# Substitutions in a minibinder for a β-1,3-glucan-binding protein

The target is the CBM39 domain of the β-1,3-glucan-binding protein from Plodia interpunctella.

Target sequence: YVVPSAKLEAIYPKGLRVSIPDDGFSLFAFHGKLNEEMDGLEAGHWARDITKPKEGRWTFRDRNVKLKLGDKIYFWTYVIKDGLGYRQDNGEWTVTEFVN

Starting binder sequence: MKVEFSYQEDEEENVLRTFLEFKVESLEDFIEMLKLIKEAYEKVKKDYPDFEPTLRIVKFPDGYLADILAKKKN

Computed backbone of the complex, before any changes:
């Protein structure tokens, strides 16, 4: 099974939103760092377990972080599907625009 | 083992969280895994007495992930 790719969005004037489409998960876990690479299975500056989807997506949000163009987010995620965990490592994303 | 402070949107700030990953192919591997998990859990409890640890073990197709989360006591 291949975990859906995470969608990351930088929110104006501040915030980070990370989501994946639902595919029968019971958990979505996001772990990330701003401008700092992850060292193995680090928990990260962001560490959040999402236990319920909304409108077909599993969403993490940090409403307080202020992102800038060129900022990089290094992350890893996992989901639980049918009692098994599936992990996506070595995620990397760069802020190129903002959304509301 | 590395223990870090992490942001939690729904919780008070300053949680400690660490992960251990294990490849388990035998009963001997499983027993050693449980021993190492116990050692990590007790180390968090000893080194960070103001925090209360909890443990979650997630089964992966080829092993396990141990998730030790400690929240500050209130």
């Amino acid at each position: 099974y291949v975990v859906p790719s995470a969608k990351l969005e930088a929110i104006y004037p501040k915030g980070l939103r990370v989501s994946i489409p639902d595919d029968g998960f019971s958990l979505f876990a996001f772990h990330g760092k701003l401008n700092e690479e992850m060292d193995g299975l680090e928990a990260g500056h962001w560490a959040r377990d999402i236990t319920k989807p909304k409108e077909g997506r599993w969403t993490f949000r940090d409403r307080n972080v202020k992102l800038k163009l060129g900022d990089k987010i290094y992350f890893w995620t996992y989901v639980i599907k049918d009692g098994l965990g599936y992990r996506q490592d070595n995620g990397e994303w760069t802020v190129t625009e903002f959304v509301n | 083992m590395k223990v870090e402070f992490s942001y939690q949107e729904d919780e008070e700030e300053n949680v400690l969280r660490t992960f251990l990953e294990f490849k388990v192919e035998s009963l001997e591997d499983f027993i050693e895994m449980l021993k190492l998990i116990k050692e990590a859990y007790e180390k968090v409890k000893k080194d960070y007495p103001d925090f209360e640890p909890t443990l979650r073990i997630v089964k992966f197709p080829d092993g396990y992930l141990a998730d030790i989360l400690a929240k500050k006591k209130n």

All structures and outcomes here are computed predictions, and none has been tested experimentally.

## Glu9Lys + Phe19Leu + Val24Pro

Binder Glu9 touches target Arg61 and forms a salt bridge with target Arg63. Binder Phe19 rests on target His31, Ala43 and Trp76, while binder Val24 has no stable contact. What does replacing all three do?

The variant is predicted to be neutral, so the starting design remains the parent. Lys9 loses both contacts, while Leu19 keeps its partners and adds target Leu41 in a shifted pose. Losses and gains may cancel.

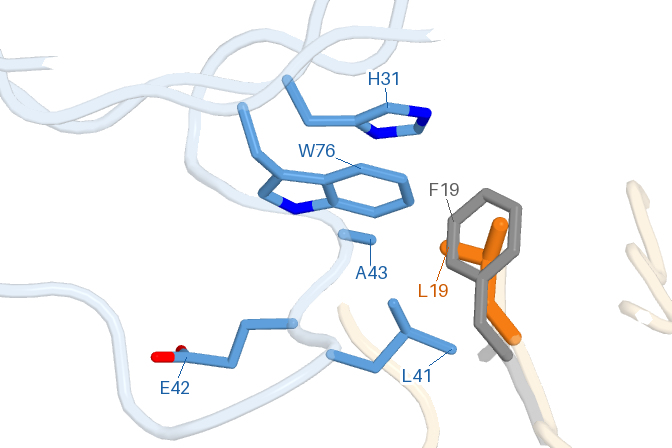
Phe19Leu near target His31, Leu41, Ala43 and Trp76, with the old side chain gray, the new one orange and target residues blue. Only one of the repeated predictions is pictured each time, with dashes for its possible hydrogen bonds; the text goes by what most predictions agree on, which may be fewer bonds.

## Phe19Leu + Glu21Asn

Binder Glu21 touches target Leu41 and pairs with target Arg87. What if it becomes asparagine while leucine again replaces Phe19 against target His31, Ala43 and Trp76?

This variant is predicted to bind better and becomes the parent. Leu19 touches target Ala43 and Trp76, and Asn21 stays against target Leu41. The pose shifts, letting binder Asp62 pair with target Arg87 and binder Arg17 hydrogen-bond to the backbone of target Ala47. This rearrangement may explain the gain.

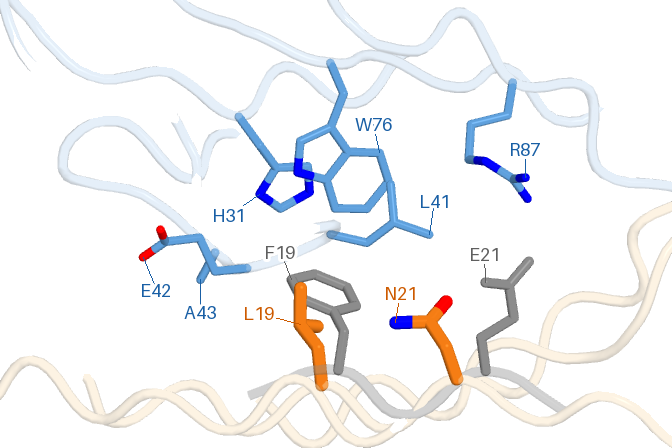
Phe19Leu + Glu21Asn with target Leu41, Ala43, Trp76 and Arg87.

## Gln8Lys + Pro61Ser

In the binder's first strand, Gln8 touches target Ala43 and hydrogen-bonds to the backbone of target Gly44. Binder Pro61, in a loop, grazes target Gly85. How do lysine and serine compare?

The calculation favors the pair, and both are carried forward. Lys8 keeps the old contacts and also lies along target Gly44 and His45, while Ser61 has no lasting contact. The longer lysine may pack better, although a loop freed of proline could also contribute.

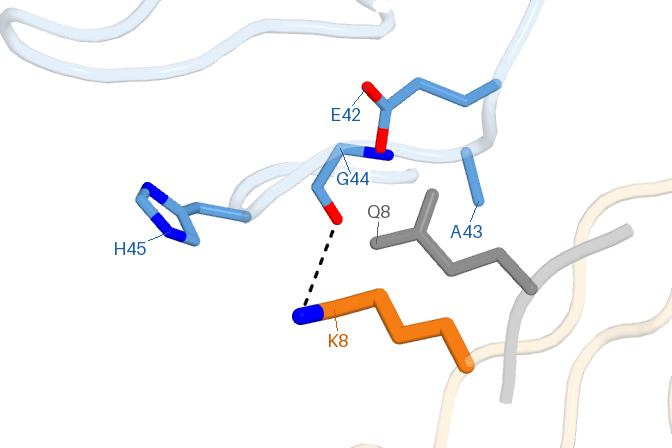
Gln8Lys beside target Ala43, Gly44 and His45.

## Glu4Phe + Phe60Val + Asp67Met

Binder Glu4 brushes target Gly40 and Leu41, and binder Asp67 sits near the like charge of target Asp49. Phe60, in the binder's third strand, covers target Tyr78, Gly85, Tyr86 and Arg87. How do three nonpolar replacements fare?

They are predicted to be strongly deleterious and are dropped. The binder can no longer be placed reliably. Valine is probably too small for the surface phenylalanine covered, though the other substitutions may share the blame.

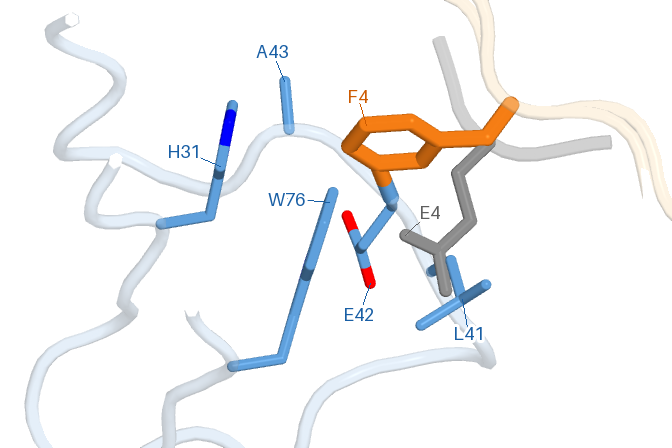
Glu4Phe near target His31, Leu41 and Trp76, with the old binder overlaid on the new pose.

## Arg17Trp + Arg56Trp + Phe60Ile

Binder Arg17 and Arg56 both form salt bridges with target Asp49. The first also bonds to the backbone of target Ala47, and the second touches target Leu27. What happens with two tryptophans, plus isoleucine for Phe60 on the target's Tyr78 patch?

The variant underperforms badly in silico, and the parent stays. No dependable pose emerges. Tryptophan cannot balance a carboxylate and isoleucine lacks a flat ring, so two anchors are plausibly lost together.

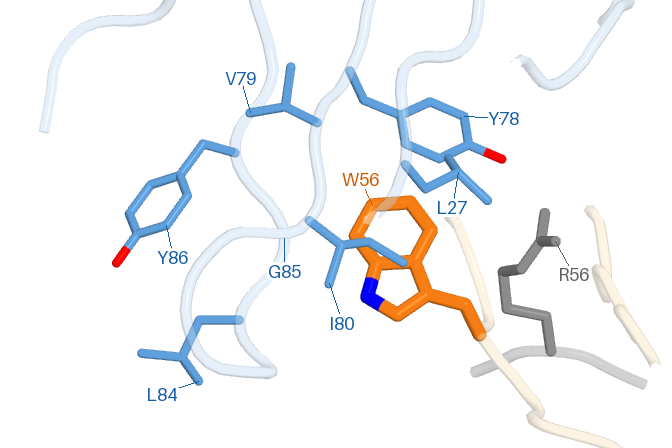
Arg56Trp with target Leu27, Tyr78 and Ile80.

## Phe60Tyr + Asp62Tyr

Binder Phe60 lies on target Tyr78 and Gly85 through Arg87, and binder Asp62 pairs with that arginine. What follows if both become tyrosine?

Binding is predicted to be far weaker, and neither is kept. The pose is too uncertain to assign contacts. The added hydroxyl at position 60 may fit poorly, the missing charge at 62 may matter, or both.

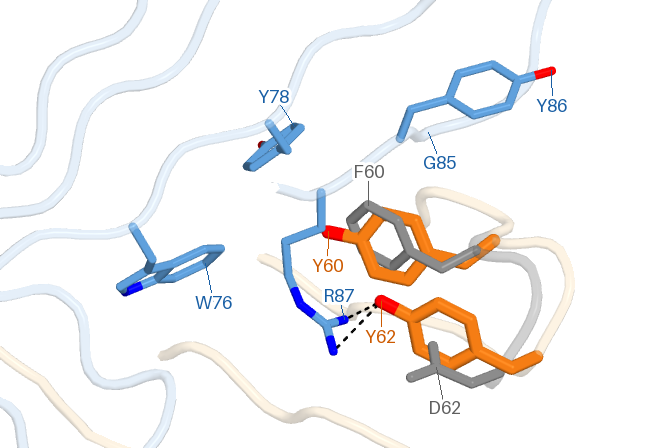
Phe60Tyr + Asp62Tyr near target Tyr78, Tyr86 and Arg87.

## Tyr7Phe + Val24Pro + Phe51Tyr

In the parent, binder Tyr7, Val24 and Phe51 have no persistent contact with the target. Does changing them matter?

The variant outperforms the parent in silico and replaces it. The new residues have no stable target contacts either, so the interface does not explain the gain. An effect on the binder's own fold, such as proline stiffening its loop, is possible.

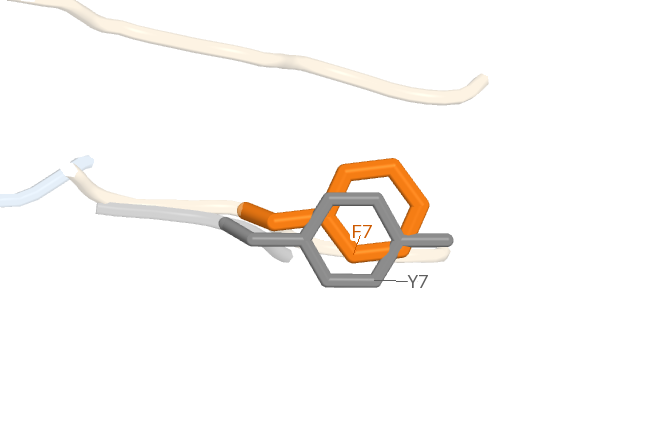
Tyr7Phe, with no target residue near enough to show.

## Lys59Leu + Asp62Asn

Binder Lys59 leans on target Leu84 and shares a backbone hydrogen bond with target Gly85, while binder Asp62 pairs with target Arg87. What does removing both charges do?

The calculation strongly disfavors it, and the parent stands. Leu59 preserves both contacts, but Asn62 offers target Arg87 only a hydrogen bond, and binder Val58 leaves target Ile80. The lost salt bridge is a likely cause, though its effect is not isolated.

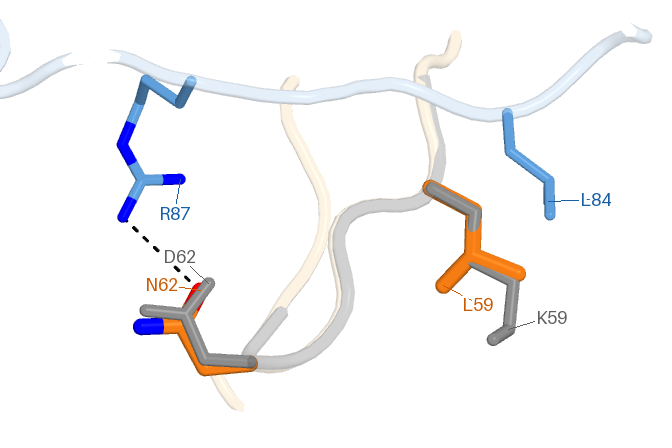
Lys59Leu + Asp62Asn with target Leu84 and Arg87.

## Val15Thr + Thr54Ser + Asp67Thr

Binder Val15 and Thr54 have no regular target partners, and Asp67, in the binder's fourth strand, lies close to target Asp49. How do three small hydroxyl side chains do?

They are predicted to be slightly beneficial and enter the parent. Thr67 just reaches target Tyr78, the other two still make no stable contact, and binder Arg17 settles against target Ala47. Relief of repulsion between the aspartates may account for the small gain.

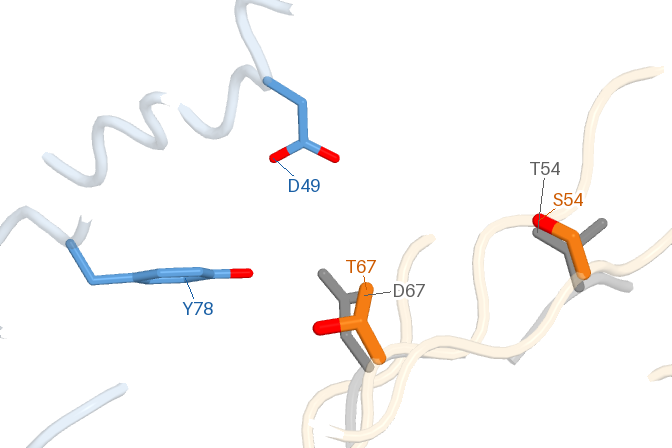
Asp67Thr + Thr54Ser with target Asp49 and Tyr78.

## Lys8Leu + Arg17Tyr

Binder Lys8 touches target Ala43 and His45, bonding to the latter's backbone. Binder Arg17 contacts target Ala47 and pairs with target Asp49. Are these positive charges needed?

The variant is predicted to bind about equally well, and the parent is retained. Leu8 lies against target Ala43, His45 and Ala47. Tyr17 touches target His31, Ala47 and Asp49 and hydrogen-bonds to the last two, which may compensate for the salt bridge.

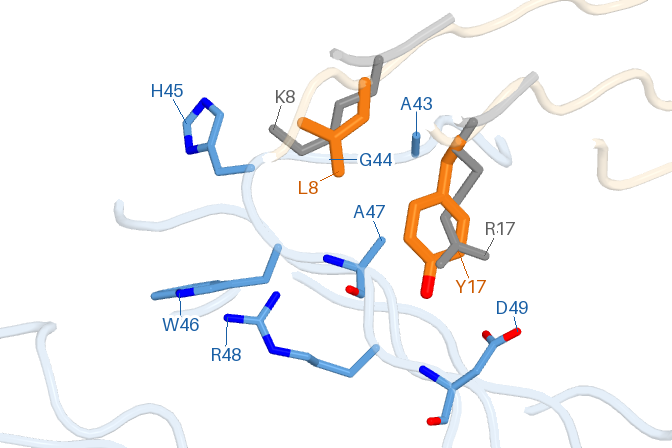
Lys8Leu + Arg17Tyr along target Ala43, His45, Ala47 and Asp49.

## Asn21Ile + Leu69Phe

Binder Asn21 rests against target Leu41, and binder Leu69 skims target Asp49. What is the effect of more nonpolar bulk?

The pair is predicted to bind worse and is set aside. Ile21 still touches target Leu41, and Phe69 finds no steady partner. Binder Asp10 and Glu13 lose target Arg48, and binder Glu4 loses its bond to the backbone of target Leu41, so the cost may be indirect.

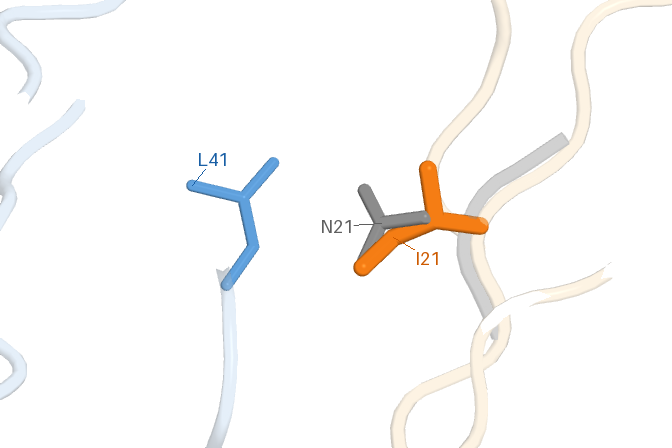
Asn21Ile beside target Leu41.

## Ser6Arg + Arg56Asn + Lys59Leu

Binder Ser6 touches target Glu42 and bonds to the backbone of target Ala43. Binder Arg56 engages target Leu27, Asp49 and Tyr78, and binder Lys59 meets target Leu84 and Gly85. How does this redistribution of charge fare?

It is predicted to be highly deleterious and is not adopted. Arg6 gains a salt bridge with target Asp39 and Leu59 keeps the old contacts, but Asn56 loses all its partners. The new bridge apparently cannot make up for what is lost.

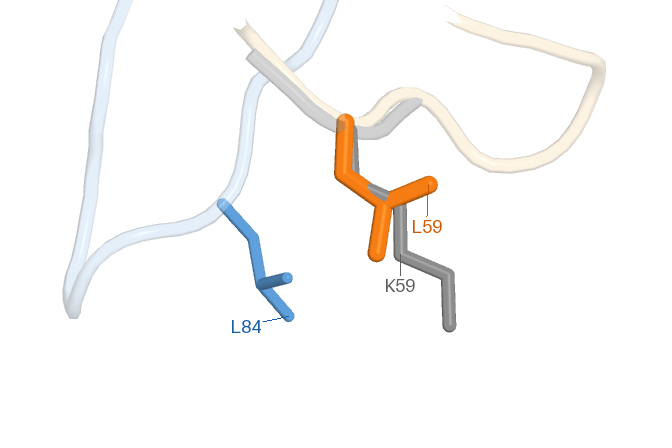
Lys59Leu beside target Leu84.

## Asn21Leu + Arg56Thr

Binder Asn21 touches target Leu41. Binder Arg56 lies on target Leu27, pairs with target Asp49 and hydrogen-bonds to target Tyr78. What do leucine and threonine change?

Predicted binding is much weaker, so the parent remains. Leu21 keeps the contact with target Leu41, whereas Thr56 holds nothing. This again suggests that position 56 needs arginine's reach and charge, although nonpolar Leu21 may add to the loss.

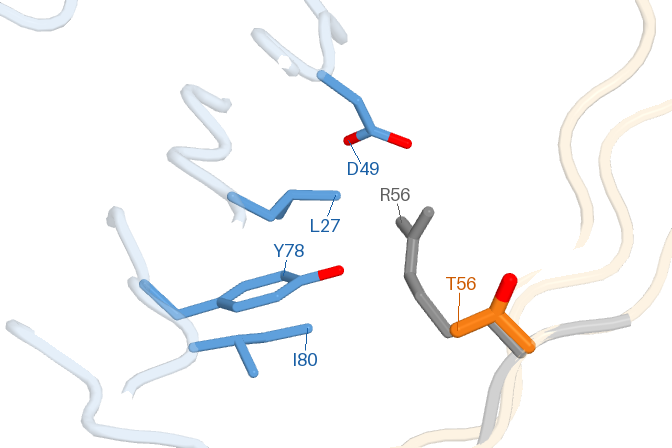
Arg56Thr with target Leu27, Asp49 and Tyr78.

## Glu4Gln + Lys59His + Asp62Gln

Binder Glu4 bonds to the backbone of target Leu41, binder Lys59 meets target Leu84 and Gly85, and binder Asp62 pairs with target Arg87. What happens with polar, largely uncharged replacements?

The variant underperforms in silico and is discarded. Gln4 adds a bond to the backbone of target Asp39 and His59 retains both partners, but Gln62 lets go of target Arg87. The salt bridge is again the likely loss, though here too Lys59 changes alongside it.

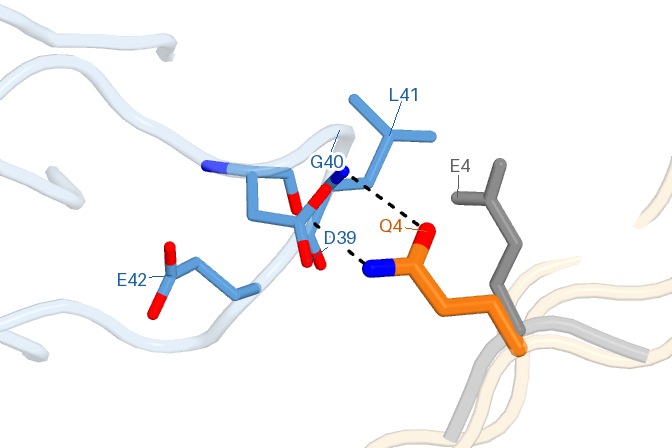
Glu4Gln near target Asp39 and Leu41.

## Lys8Gln + Asn21Tyr + Tyr64Phe

Binder Lys8 contacts target Ala43 and His45, binder Asn21 touches target Leu41, and binder Tyr64 has no consistent partner. How does this combination compare?

The calculation shows no clear preference, leaving the parent in place. Gln8 keeps only target Ala43, while Tyr21 stays on target Leu41 and hydrogen-bonds to target Arg87. The gain at one site may offset the loss at the other.

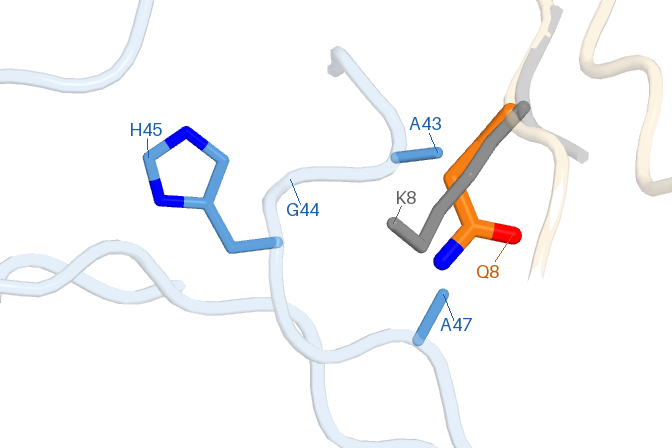
Lys8Gln with target Ala43, Gly44 and His45.

## Arg17Asp + Phe60Ile

Binder Arg17 engages target Ala47 and Asp49, and binder Phe60 covers target Tyr78 and Gly85 through Arg87. What comes of a charge reversal together with an aliphatic replacement?

The variant is heavily disfavored by the calculation and goes no further. It has no trustworthy pose. Asp17 would probably repel target Asp49, and isoleucine may fit poorly where the ring lay.

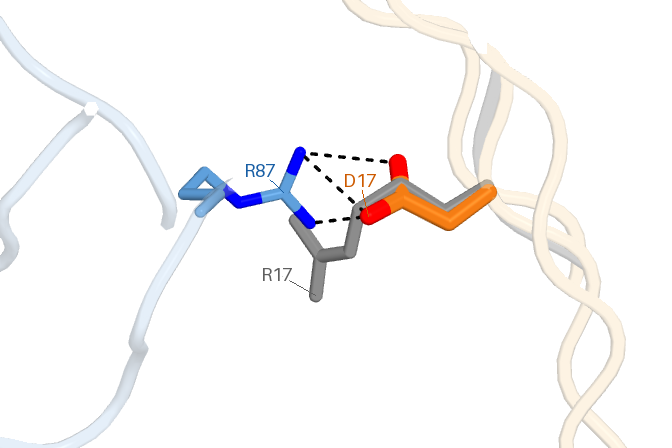
Arg17Asp with target Arg87, the old binder superimposed on the new pose.

## Glu4Asp + Asn21Ile + Arg56Glu

Binder Glu4 and Asn21 both contact target Leu41, while binder Arg56 spans target Leu27, Asp49 and Tyr78. What do these three substitutions do?

The variant is predicted to bind far worse, and the parent is kept. Glu56 still hydrogen-bonds to target Tyr78 but puts a negative charge beside target Asp49. Ile21 stays on target Leu41, the shorter Asp4 loses its contact, and binder Asp10 and Glu13 leave target Arg48. Repulsion probably compounds these losses.

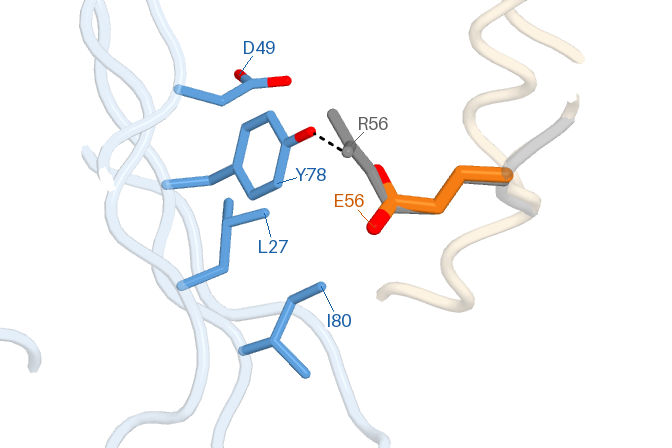
Arg56Glu with target Leu27, Asp49 and Tyr78.

## The resulting design

The best design carries Tyr7Phe + Gln8Lys + Val15Thr + Phe19Leu + Glu21Asn + Val24Pro + Phe51Tyr + Thr54Ser + Pro61Ser + Asp67Thr. It far outperforms the starting design in silico, and its interface is predicted with confidence.

Final binder sequence: MKVEFSFKEDEEENTLRTLLNFKPESLEDFIEMLKLIKEAYEKVKKDYPDYEPSLRIVKFSDGYLATILAKKKN

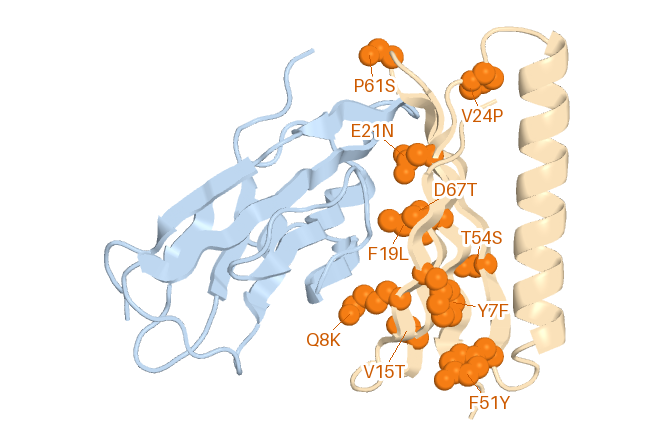
The final complex, with the target pale blue, the binder pale orange and side chains that differ from the start as orange spheres.

## What this target wants from a binder

The predictions favor phenylalanine at binder position 60, over target Tyr78 and Gly85 through Arg87, and arginine at 56, reaching target Leu27, Asp49 and Tyr78. They also favor binder Asp62 opposite target Arg87, together with binder Lys59, whose backbone bonds to target Gly85. Binder position 17 suits a long hydrogen-bond donor for target Asp49, either arginine or tyrosine. Because substitutions come in groups, each preference is an inference.

The target's stretch from Leu41 to His45 appears more tolerant. Facing it, the calculation accepts lysine, leucine or glutamine at binder position 8, leucine or phenylalanine at 19, and asparagine or tyrosine at 21, depending on the accompanying substitutions.

The predictions disfavor variants that put acidic side chains near target Asp49, replace binder Arg56 or Phe60, remove the charges at binder positions 59 and 62, or place a purely aliphatic side chain at binder position 21.